Nanobody design review: a pentapeptide repeat protein

An aspartate stands out in the loops of this target, a pentapeptide repeat-containing protein from Hyphomicrobiales: the starting nanobody engages both its charged side chain and its backbone. All structures and binding effects here are computed, and only experiments could confirm them.

Target sequence: MTQAARGETRREFRIDLSGTFIRRTDLSNADLEGADLRGADCAFVNFRGANLRDAMLDGTNLKGADLTGVRNLTRAQIARAIIDDQTILPSALAE

Starting nanobody: DVQLVESGGGSVQAGGSLRLSCAASGRISDFKTMAWFRQAPGKEREFVVAIKISDDSTSYADSVKGRFTISVDNAKDTVYLQMNSLKPEDTAVYYCAAFRPPPYRPEENQYWGLGTQVTVSS

The predicted pose of the binder on its target:
Amino acid sequence: MTQAARGETRREFRIDLSGTFIRRTDLSNADLEGADLRGADCAFVNFRGANLRDAMLDGTNLKGADLTGVRNLTRAQIARAIIDDQTILPSALAE
Amino acid sequence: DVQLVESGGGSVQAGGSLRLSCAASGRISDFKTMAWFRQAPGKEREFVVAIKISDDSTSYADSVKGRFTISVDNAKDTVYLQMNSLKPEDTAVYYCAAFRPPPYRPEENQYWGLGTQVTVSS
Repeated sequence: MTQAARGETRREFRIDLSGTFIRRTDLSNADLEGADLRGADCAFVNFRGANLRDAMLDGTNLKGADLTGVRNLTRAQIARAIIDDQTILPSALAE
Repeated sequence: DVQLVESGGGSVQAGGSLRLSCAASGRISDFKTMAWFRQAPGKEREFVVAIKISDDSTSYADSVKGRFTISVDNAKDTVYLQMNSLKPEDTAVYYCAAFRPPPYRPEENQYWGLGTQVTVSS
């Protein structure tokens, strides 16, 4: 039996980029499932096609970020992040 | 202060392989995450792969999945990037990065190497 079988702790094994300064970086098509991005500065980051399932976005600076085609992102996740009128949301979440 | 020194870059024909090394001047066990980024001329720095030091979980850019593998040698305080099936679009300067847990100053939270050039010709 693997740790994955418990489900509740999968996030503890994911990439931790919390608090980092990575603005203007290309993360397109990156597999960021369960990644900790809390408090990271991701302004103007290219997230096109990235997988953000269960990524932690509390306080993440997403001003100007391009989220076109991001996979598995929910409104609840985005509601915790910092966005502005330059942030491009995936079509499923655009209003 | 931690210094990261990349090596192993060079020129290779398409389909070839290279192995990059990133030697840290301090204990890599002090970092939460180490990563490789790359930058081609005229483009923004692009994420390639990251590894969580505590449990070896990894995250790859889709463009390199199945071709590139990150690994860690804690005894040597070195991170490796094995690059197989190289393509011309992999041509870039490759940078090693290391990230500490917050909350303090950015210059204490992340470190970047000076990069190593990889050139893939068709």

Numbering is sequential along each chain, without an antibody scheme. The aspartate is target Asp16, which meets CDR1. CDR2 lies along target Phe13 to Ile15, CDR3 reaches target Leu17, Thr20 and Phe21, and the framework runs beside target Arg24 to Asp31. Each round edits the template, meaning the best nanobody so far, and is judged against it.

Round 1. The edits are Ile51→Val and Ser57→Ile in CDR2. Ile51 grazes target Ile15, while Ser57 hydrogen-bonds to the backbone of target Phe13 and rests against Arg14. Predicted binding is essentially unchanged, and the template stays. Val51 has no steady contact, Ile57 lies against target Glu12, Phe13 and Arg14, and binder Pro106 gains contact with target Phe21. The added packing may offset the lost hydrogen bond.

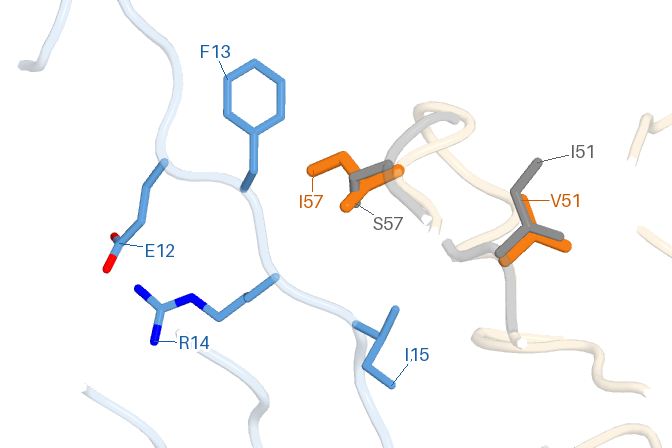
Ser57→Ile and Ile51→Val beside target Glu12 to Ile15, with old side chains gray, new ones orange and target residues blue. Dashes in these pictures mark polar contacts in a single prediction; a bond that most other predictions lack is treated as absent in the text.

Round 2. Thr33→Lys replaces a CDR1 residue that hydrogen-bonds to the backbone of target Asp16. The edit is predicted to weaken binding greatly. No reliable bound arrangement emerges, plausibly because a long lysine cannot reproduce the close approach of a short hydroxyl side chain.

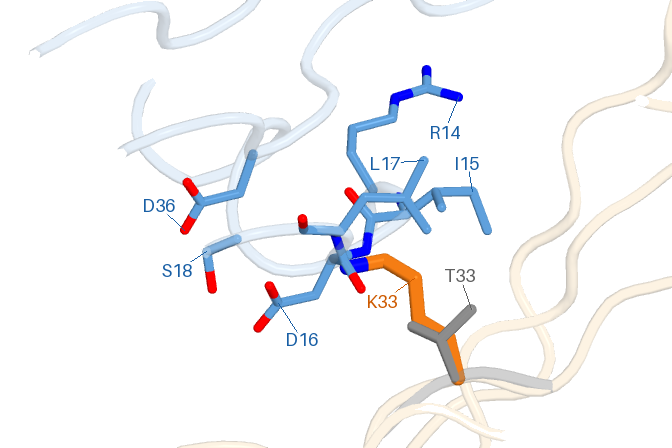
Thr33→Lys, overlaid on the earlier pose, near target Ile15, Asp16 and Leu17.

Round 3. Lys32→Asn in CDR1 comes with Ala50→Lys and Thr58→Trp in CDR2. Lys32 forms a salt bridge with target Asp16 and hydrogen-bonds to Ser18; Ala50 sits against target Ile15, which Thr58 only brushes. This variant is expected to be a much weaker binder. Its placement is uncertain. Losing the salt bridge or crowding target Ile15 could each be responsible.

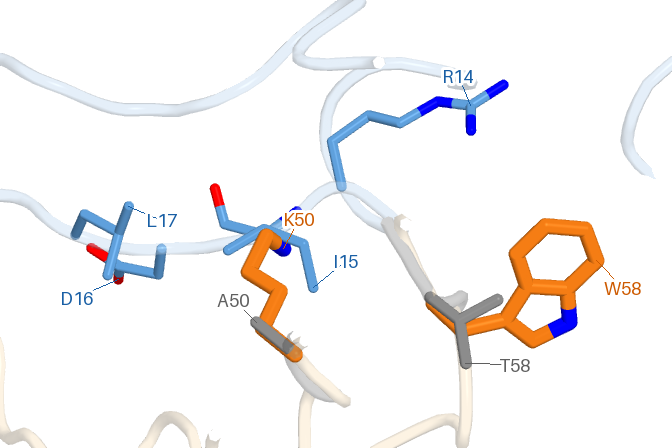
Thr58→Trp and Ala50→Lys, overlaid on the earlier pose, with target Arg14 to Leu17.

Round 4. Thr33→Ser and Phe99→Leu alter the CDR1 partner of the target Asp16 backbone and a CDR3 ring that covers target Leu17 and Thr20. Together they are predicted to weaken binding sharply, leaving no convincing complex. Both edits are conservative, which suggests that exact shape matters at one or both positions.

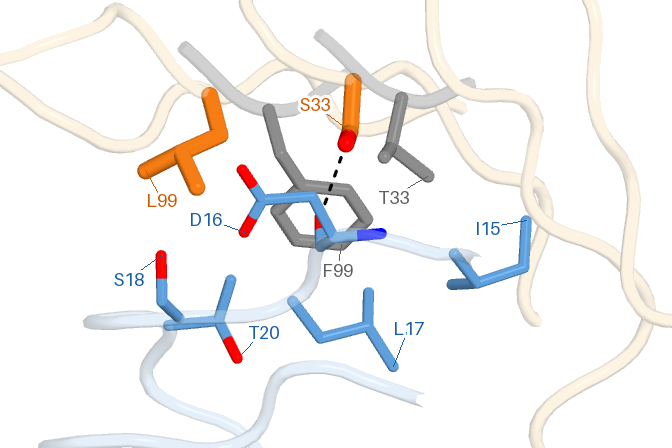
Phe99→Leu and Thr33→Ser near target Asp16, Leu17 and Thr20.

Round 5. Ile51→Met, Ser57→Asn and Phe99→Asn are combined. Ile51 skims target Ile15, Ser57 meets target Phe13 and Arg14, and Phe99 lies on target Leu17 and Thr20. A much weaker binder is expected, and its contacts cannot be assigned. Trading a nonpolar ring for a small amide is a possible cause, though it is not tested alone.

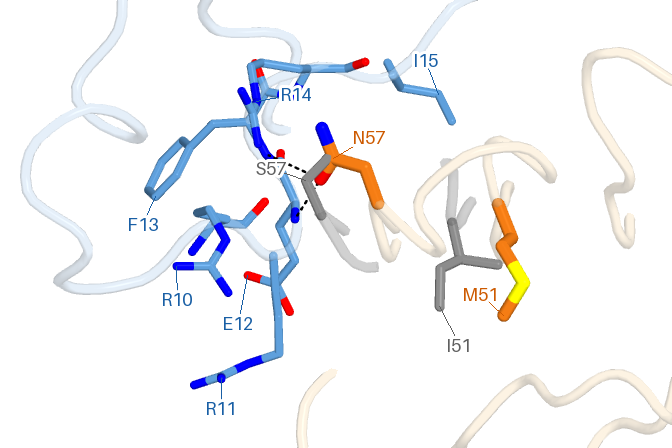
Ser57→Asn and Ile51→Met alongside target Arg10 to Ile15.

Round 6. Thr58→Ile removes the hydroxyl from a CDR2 residue in light contact with target Ile15. It is predicted to weaken binding. Ile58 still brushes that residue, but binder Ala50 loses its packing there, and binder Tyr60 and Asp62 lose backbone hydrogen bonds to target Asp31 and Asn29, respectively. The edit appears to disturb the seating of the neighboring chain.

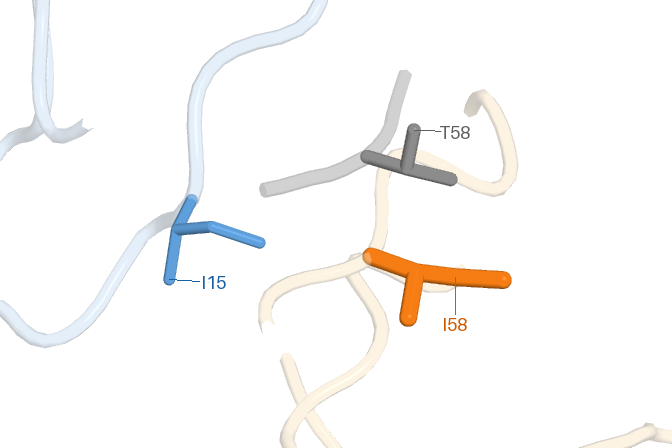
Thr58→Ile next to target Ile15.

Round 7. Lys52→Gln neutralizes a CDR2 side chain that leans on target Phe13. Binding is expected to stay about the same, so the template is kept. Gln52 instead hydrogen-bonds to the backbone of target Asp16, perhaps an even exchange.

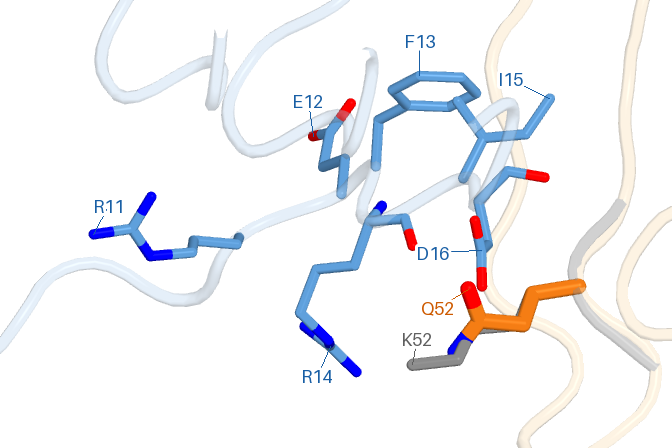
Lys52→Gln with target Arg11 to Asp16.

Round 8. Ala50→Ser adds a hydroxyl where the binder's methyl group meets target Ile15. The edit is predicted to weaken binding severely, and no dependable pose is found. Burying a polar group against a hydrocarbon side chain is probably costly.

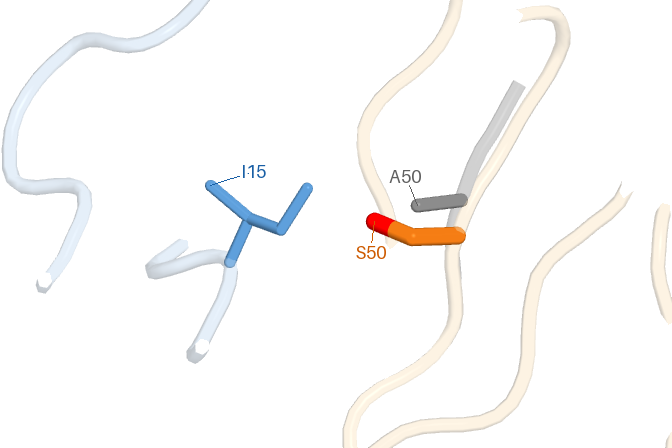
Ala50→Ser facing target Ile15.

Round 9. Thr58→Glu puts an acid at the position that skims target Ile15. The variant is expected to be a weaker binder. Glu58 makes only glancing contact with target Arg14, without a salt bridge. Since isoleucine also fares worse, threonine's combination of small size and polarity may suit this spot.

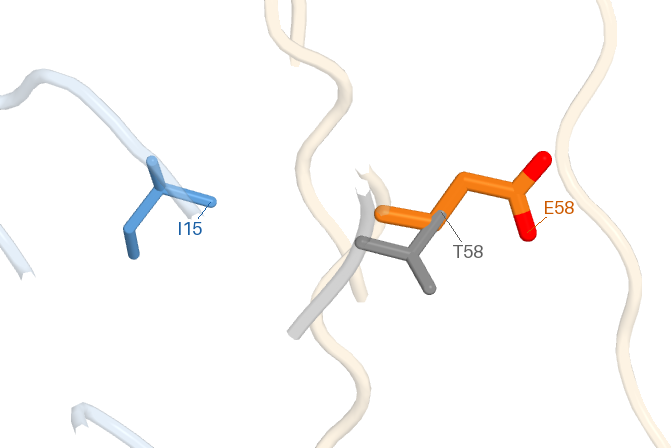
Thr58→Glu beside target Ile15.

Round 10. Ser59→Gly in CDR2 is paired with Arg105→Glu in CDR3. Ser59 rests on target Ile15 and hydrogen-bonds to the backbone of target Asp31, whereas Arg105 has no lasting contact. The pair is predicted to strengthen binding, and both edits enter the template. Gly59 only grazes the serine's former partners, Glu105 has no steady partner, and binder Pro106 gains packing against target Phe21. These contacts do not clearly explain the gain, and neither edit can be credited alone.

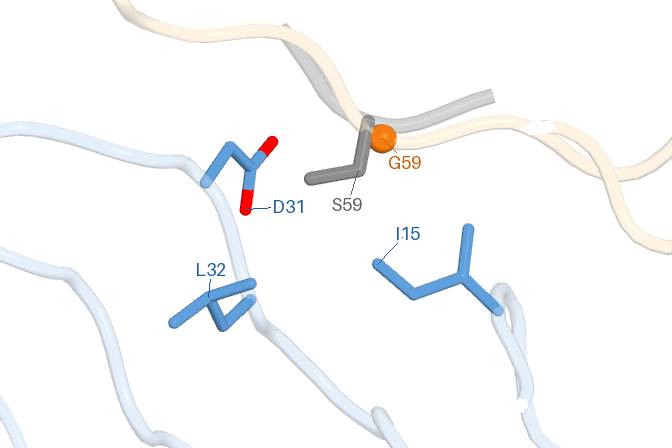
Ser59→Gly with target Ile15, Asp31 and Leu32.

Round 11. The edits are Lys32→Asn and Lys52→Arg. Lys32 holds target Asp16 and Ser18, and in this template Lys52 both touches target Phe13 and hydrogen-bonds to its backbone. The result is expected to be a weaker binder. Asn32 touches and hydrogen-bonds to target Asp16 but lacks the salt bridge and the bonds to Ser18. Arg52 shifts to target Arg14, and binder Pro102 settles against target Ser18. The new contacts probably fail to repay what the lysines supplied.

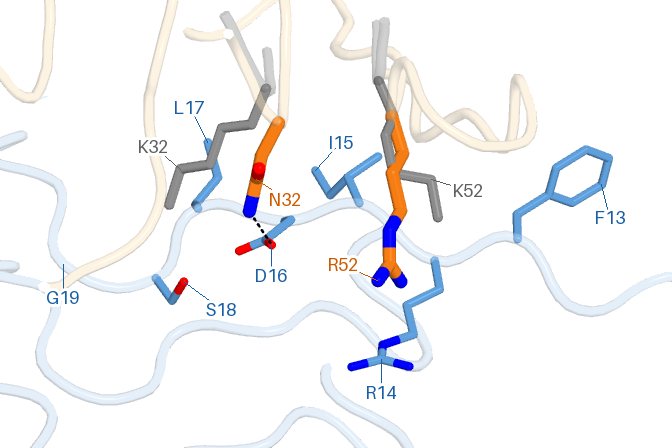
Lys52→Arg and Lys32→Asn along target Phe13 to Gly19.

Round 12. Lys52→Val, Asp55→Tyr and Thr58→Gln all fall in CDR2. Lys52 engages target Phe13, Asp55 sits near the like charge of target Glu12, and Thr58 now makes a backbone hydrogen bond with target Arg14. The set is predicted to weaken binding greatly, with no trustworthy placement. Any relief of charge repulsion may be outweighed by lost hydrogen bonds.

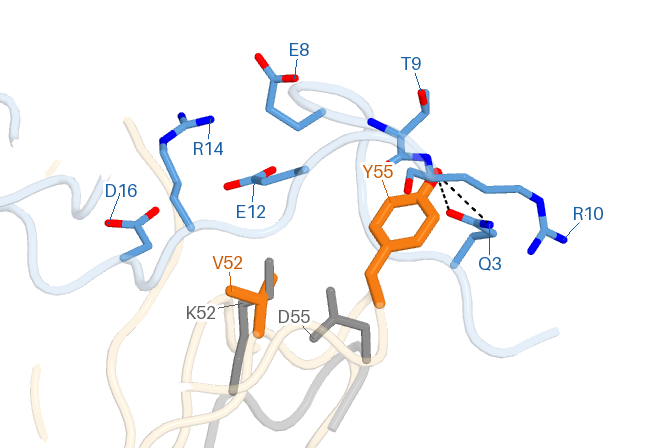
Lys52→Val and Asp55→Tyr near target Glu12, Arg14 and Asp16.

Round 13. Ser57→Asn changes a residue that currently lies against target Arg14 and hydrogen-bonds to its backbone. A stronger binder is expected, and it becomes the template. Asn57 keeps the packing but not that hydrogen bond, so the contacts leave the gain unexplained. The result hints that this edit was not the problem in round 5, although the template differed.

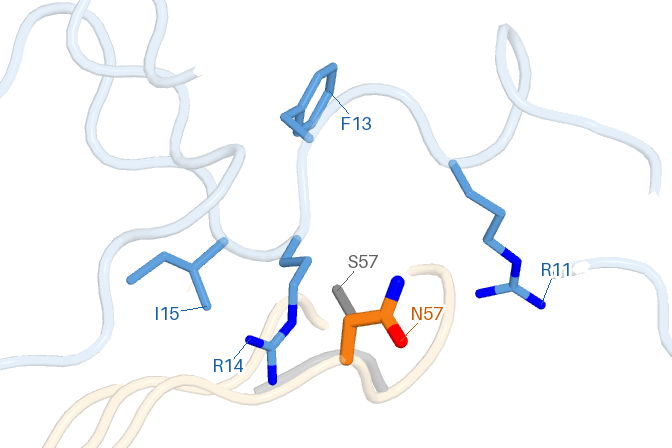
Ser57→Asn beside target Phe13, Arg14 and Ile15.

Round 14. Pro101→Arg, Pro102→Ala and Tyr104→Phe alter CDR3. Pro102 brushes target Ser18, and the other two have no regular target partner. The edits are predicted to strengthen binding, and all three are carried forward. None of the new residues contacts the target steadily. Removing two prolines might let the loop settle differently, but the contacts offer no explanation.

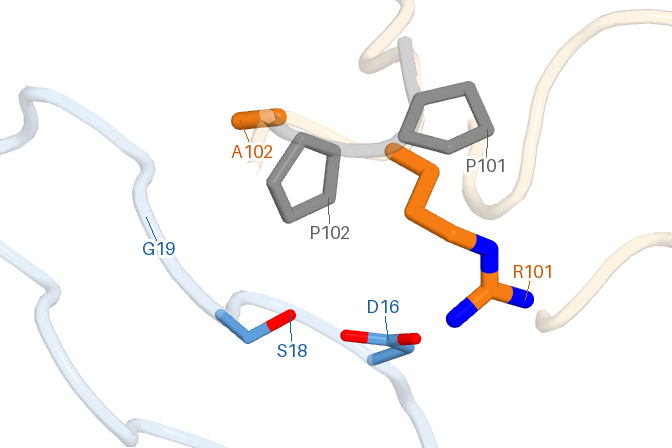
Pro102→Ala and Pro101→Arg with target Asp16, Ser18 and Gly19.

Round 15. Thr33→Gln, Asp55→Glu and Ala102→Phe span the three CDRs. Thr33 bonds to the backbone of target Asp16, Asp55 grazes target Glu12 and Phe13, and Ala102 has no stable contact. This variant is expected to be a far weaker binder and cannot be placed reliably. A longer residue at position 33 may fit poorly, as in round 2, though the other edits could contribute.

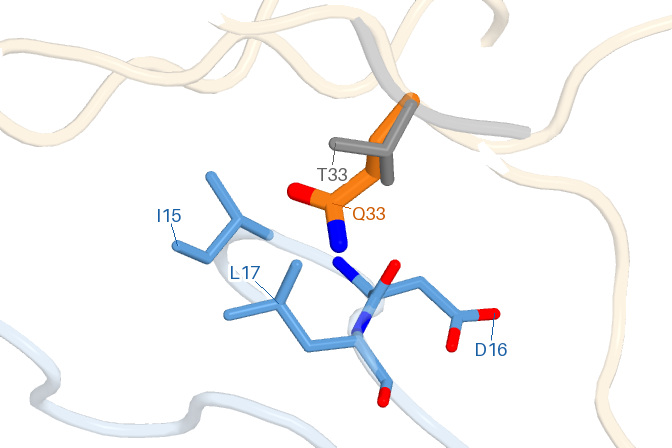
Thr33→Gln, overlaid on the earlier pose, near target Ile15, Asp16 and Leu17.

Round 16. Lys32→Tyr accompanies Asn57→Arg. Lys32 ties together target Asp16 and Ser18, while Asn57 rests on target Arg14 and now also hydrogen-bonds to the backbone of target Phe13. The pair is predicted to weaken binding sharply, and the bound geometry is unresolved. Tyrosine cannot form the salt bridge, and arginine may be repelled by target Arg14.

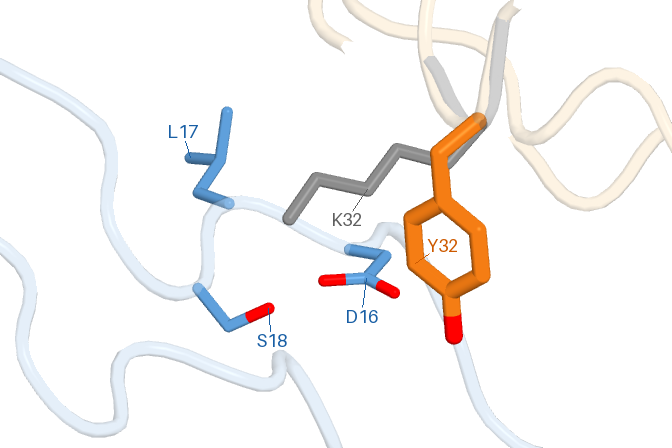
Lys32→Tyr, overlaid on the earlier pose, by target Asp16, Leu17 and Ser18.

Round 17. The edits are Lys52→Tyr, Thr58→Ile and Phe99→Arg. Lys52 contacts target Phe13 and Arg14, Thr58 has its backbone hydrogen bond with target Arg14, and Phe99 covers target Leu17 and Thr20. A much weaker binder is expected, with no credible pose. Thr58→Ile is already unfavorable alone in round 6, and a charge against target Leu17 may add to the cost.

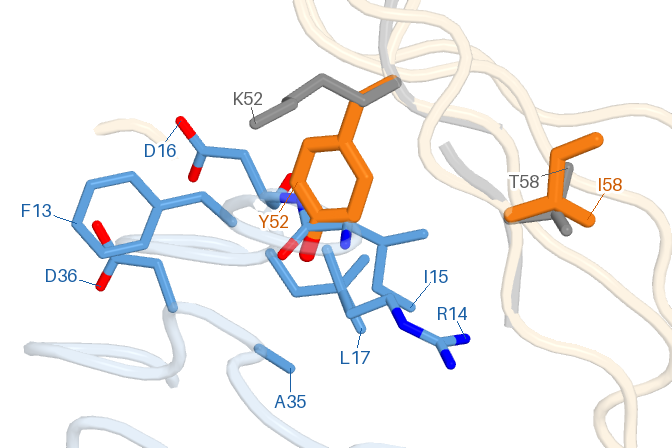
Lys52→Tyr and Thr58→Ile, overlaid on the earlier pose, along target Phe13 to Leu17.

The best design is the template from round 14, carrying Ser57→Asn, Ser59→Gly, Pro101→Arg, Pro102→Ala, Tyr104→Phe and Arg105→Glu. It is expected to be a much stronger binder than the starting nanobody, and its interface is predicted with confidence.

Final nanobody: DVQLVESGGGSVQAGGSLRLSCAASGRISDFKTMAWFRQAPGKEREFVVAIKISDDNTGYADSVKGRFTISVDNAKDTVYLQMNSLKPEDTAVYYCAAFRRAPFEPEENQYWGLGTQVTVSS

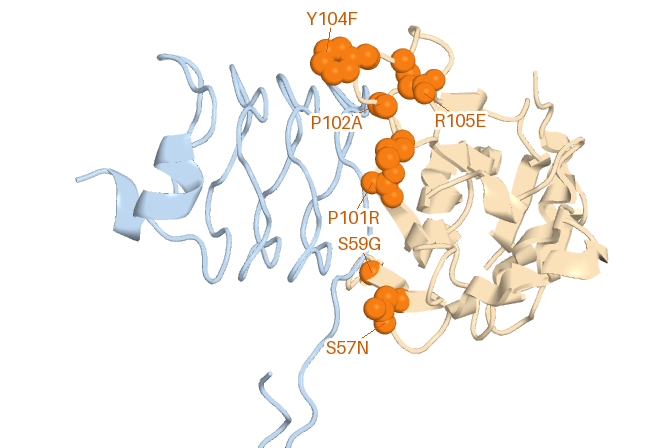
The whole final complex, with the target pale blue, the binder pale orange and side chains that differ from the start as orange spheres.

The predictions favor a binder that meets target Asp16 with a lysine at position 32 and a threonine at 33, sets a small nonpolar Ala50 against target Ile15, and covers target Leu17 and Thr20 with the ring of Phe99. Single edits support Thr33 and Ala50, while the case for Lys32 and Phe99 rests on combinations. Unedited residues also carry the modelled interface: binder Arg45, Phe47, Tyr60 and Asp62 pair backbone to backbone with target Asp26, Asn29 and Asp31, binder Asp62 and Lys65 form salt bridges with target Arg71 and Asp31, and binder Gln110 holds target Phe21.

In CDR2, the predictions prefer asparagine at 57 and threonine at 58, and accept lysine or glutamine at 52. They favor Gly59 with Glu105, and Arg101 with Ala102 and Phe104, each tested only as a group. They argue against long side chains at 33, polarity at 50, isoleucine or glutamate at 58 and, less certainly, giving up the charge at 32 or the aromatic ring at 99.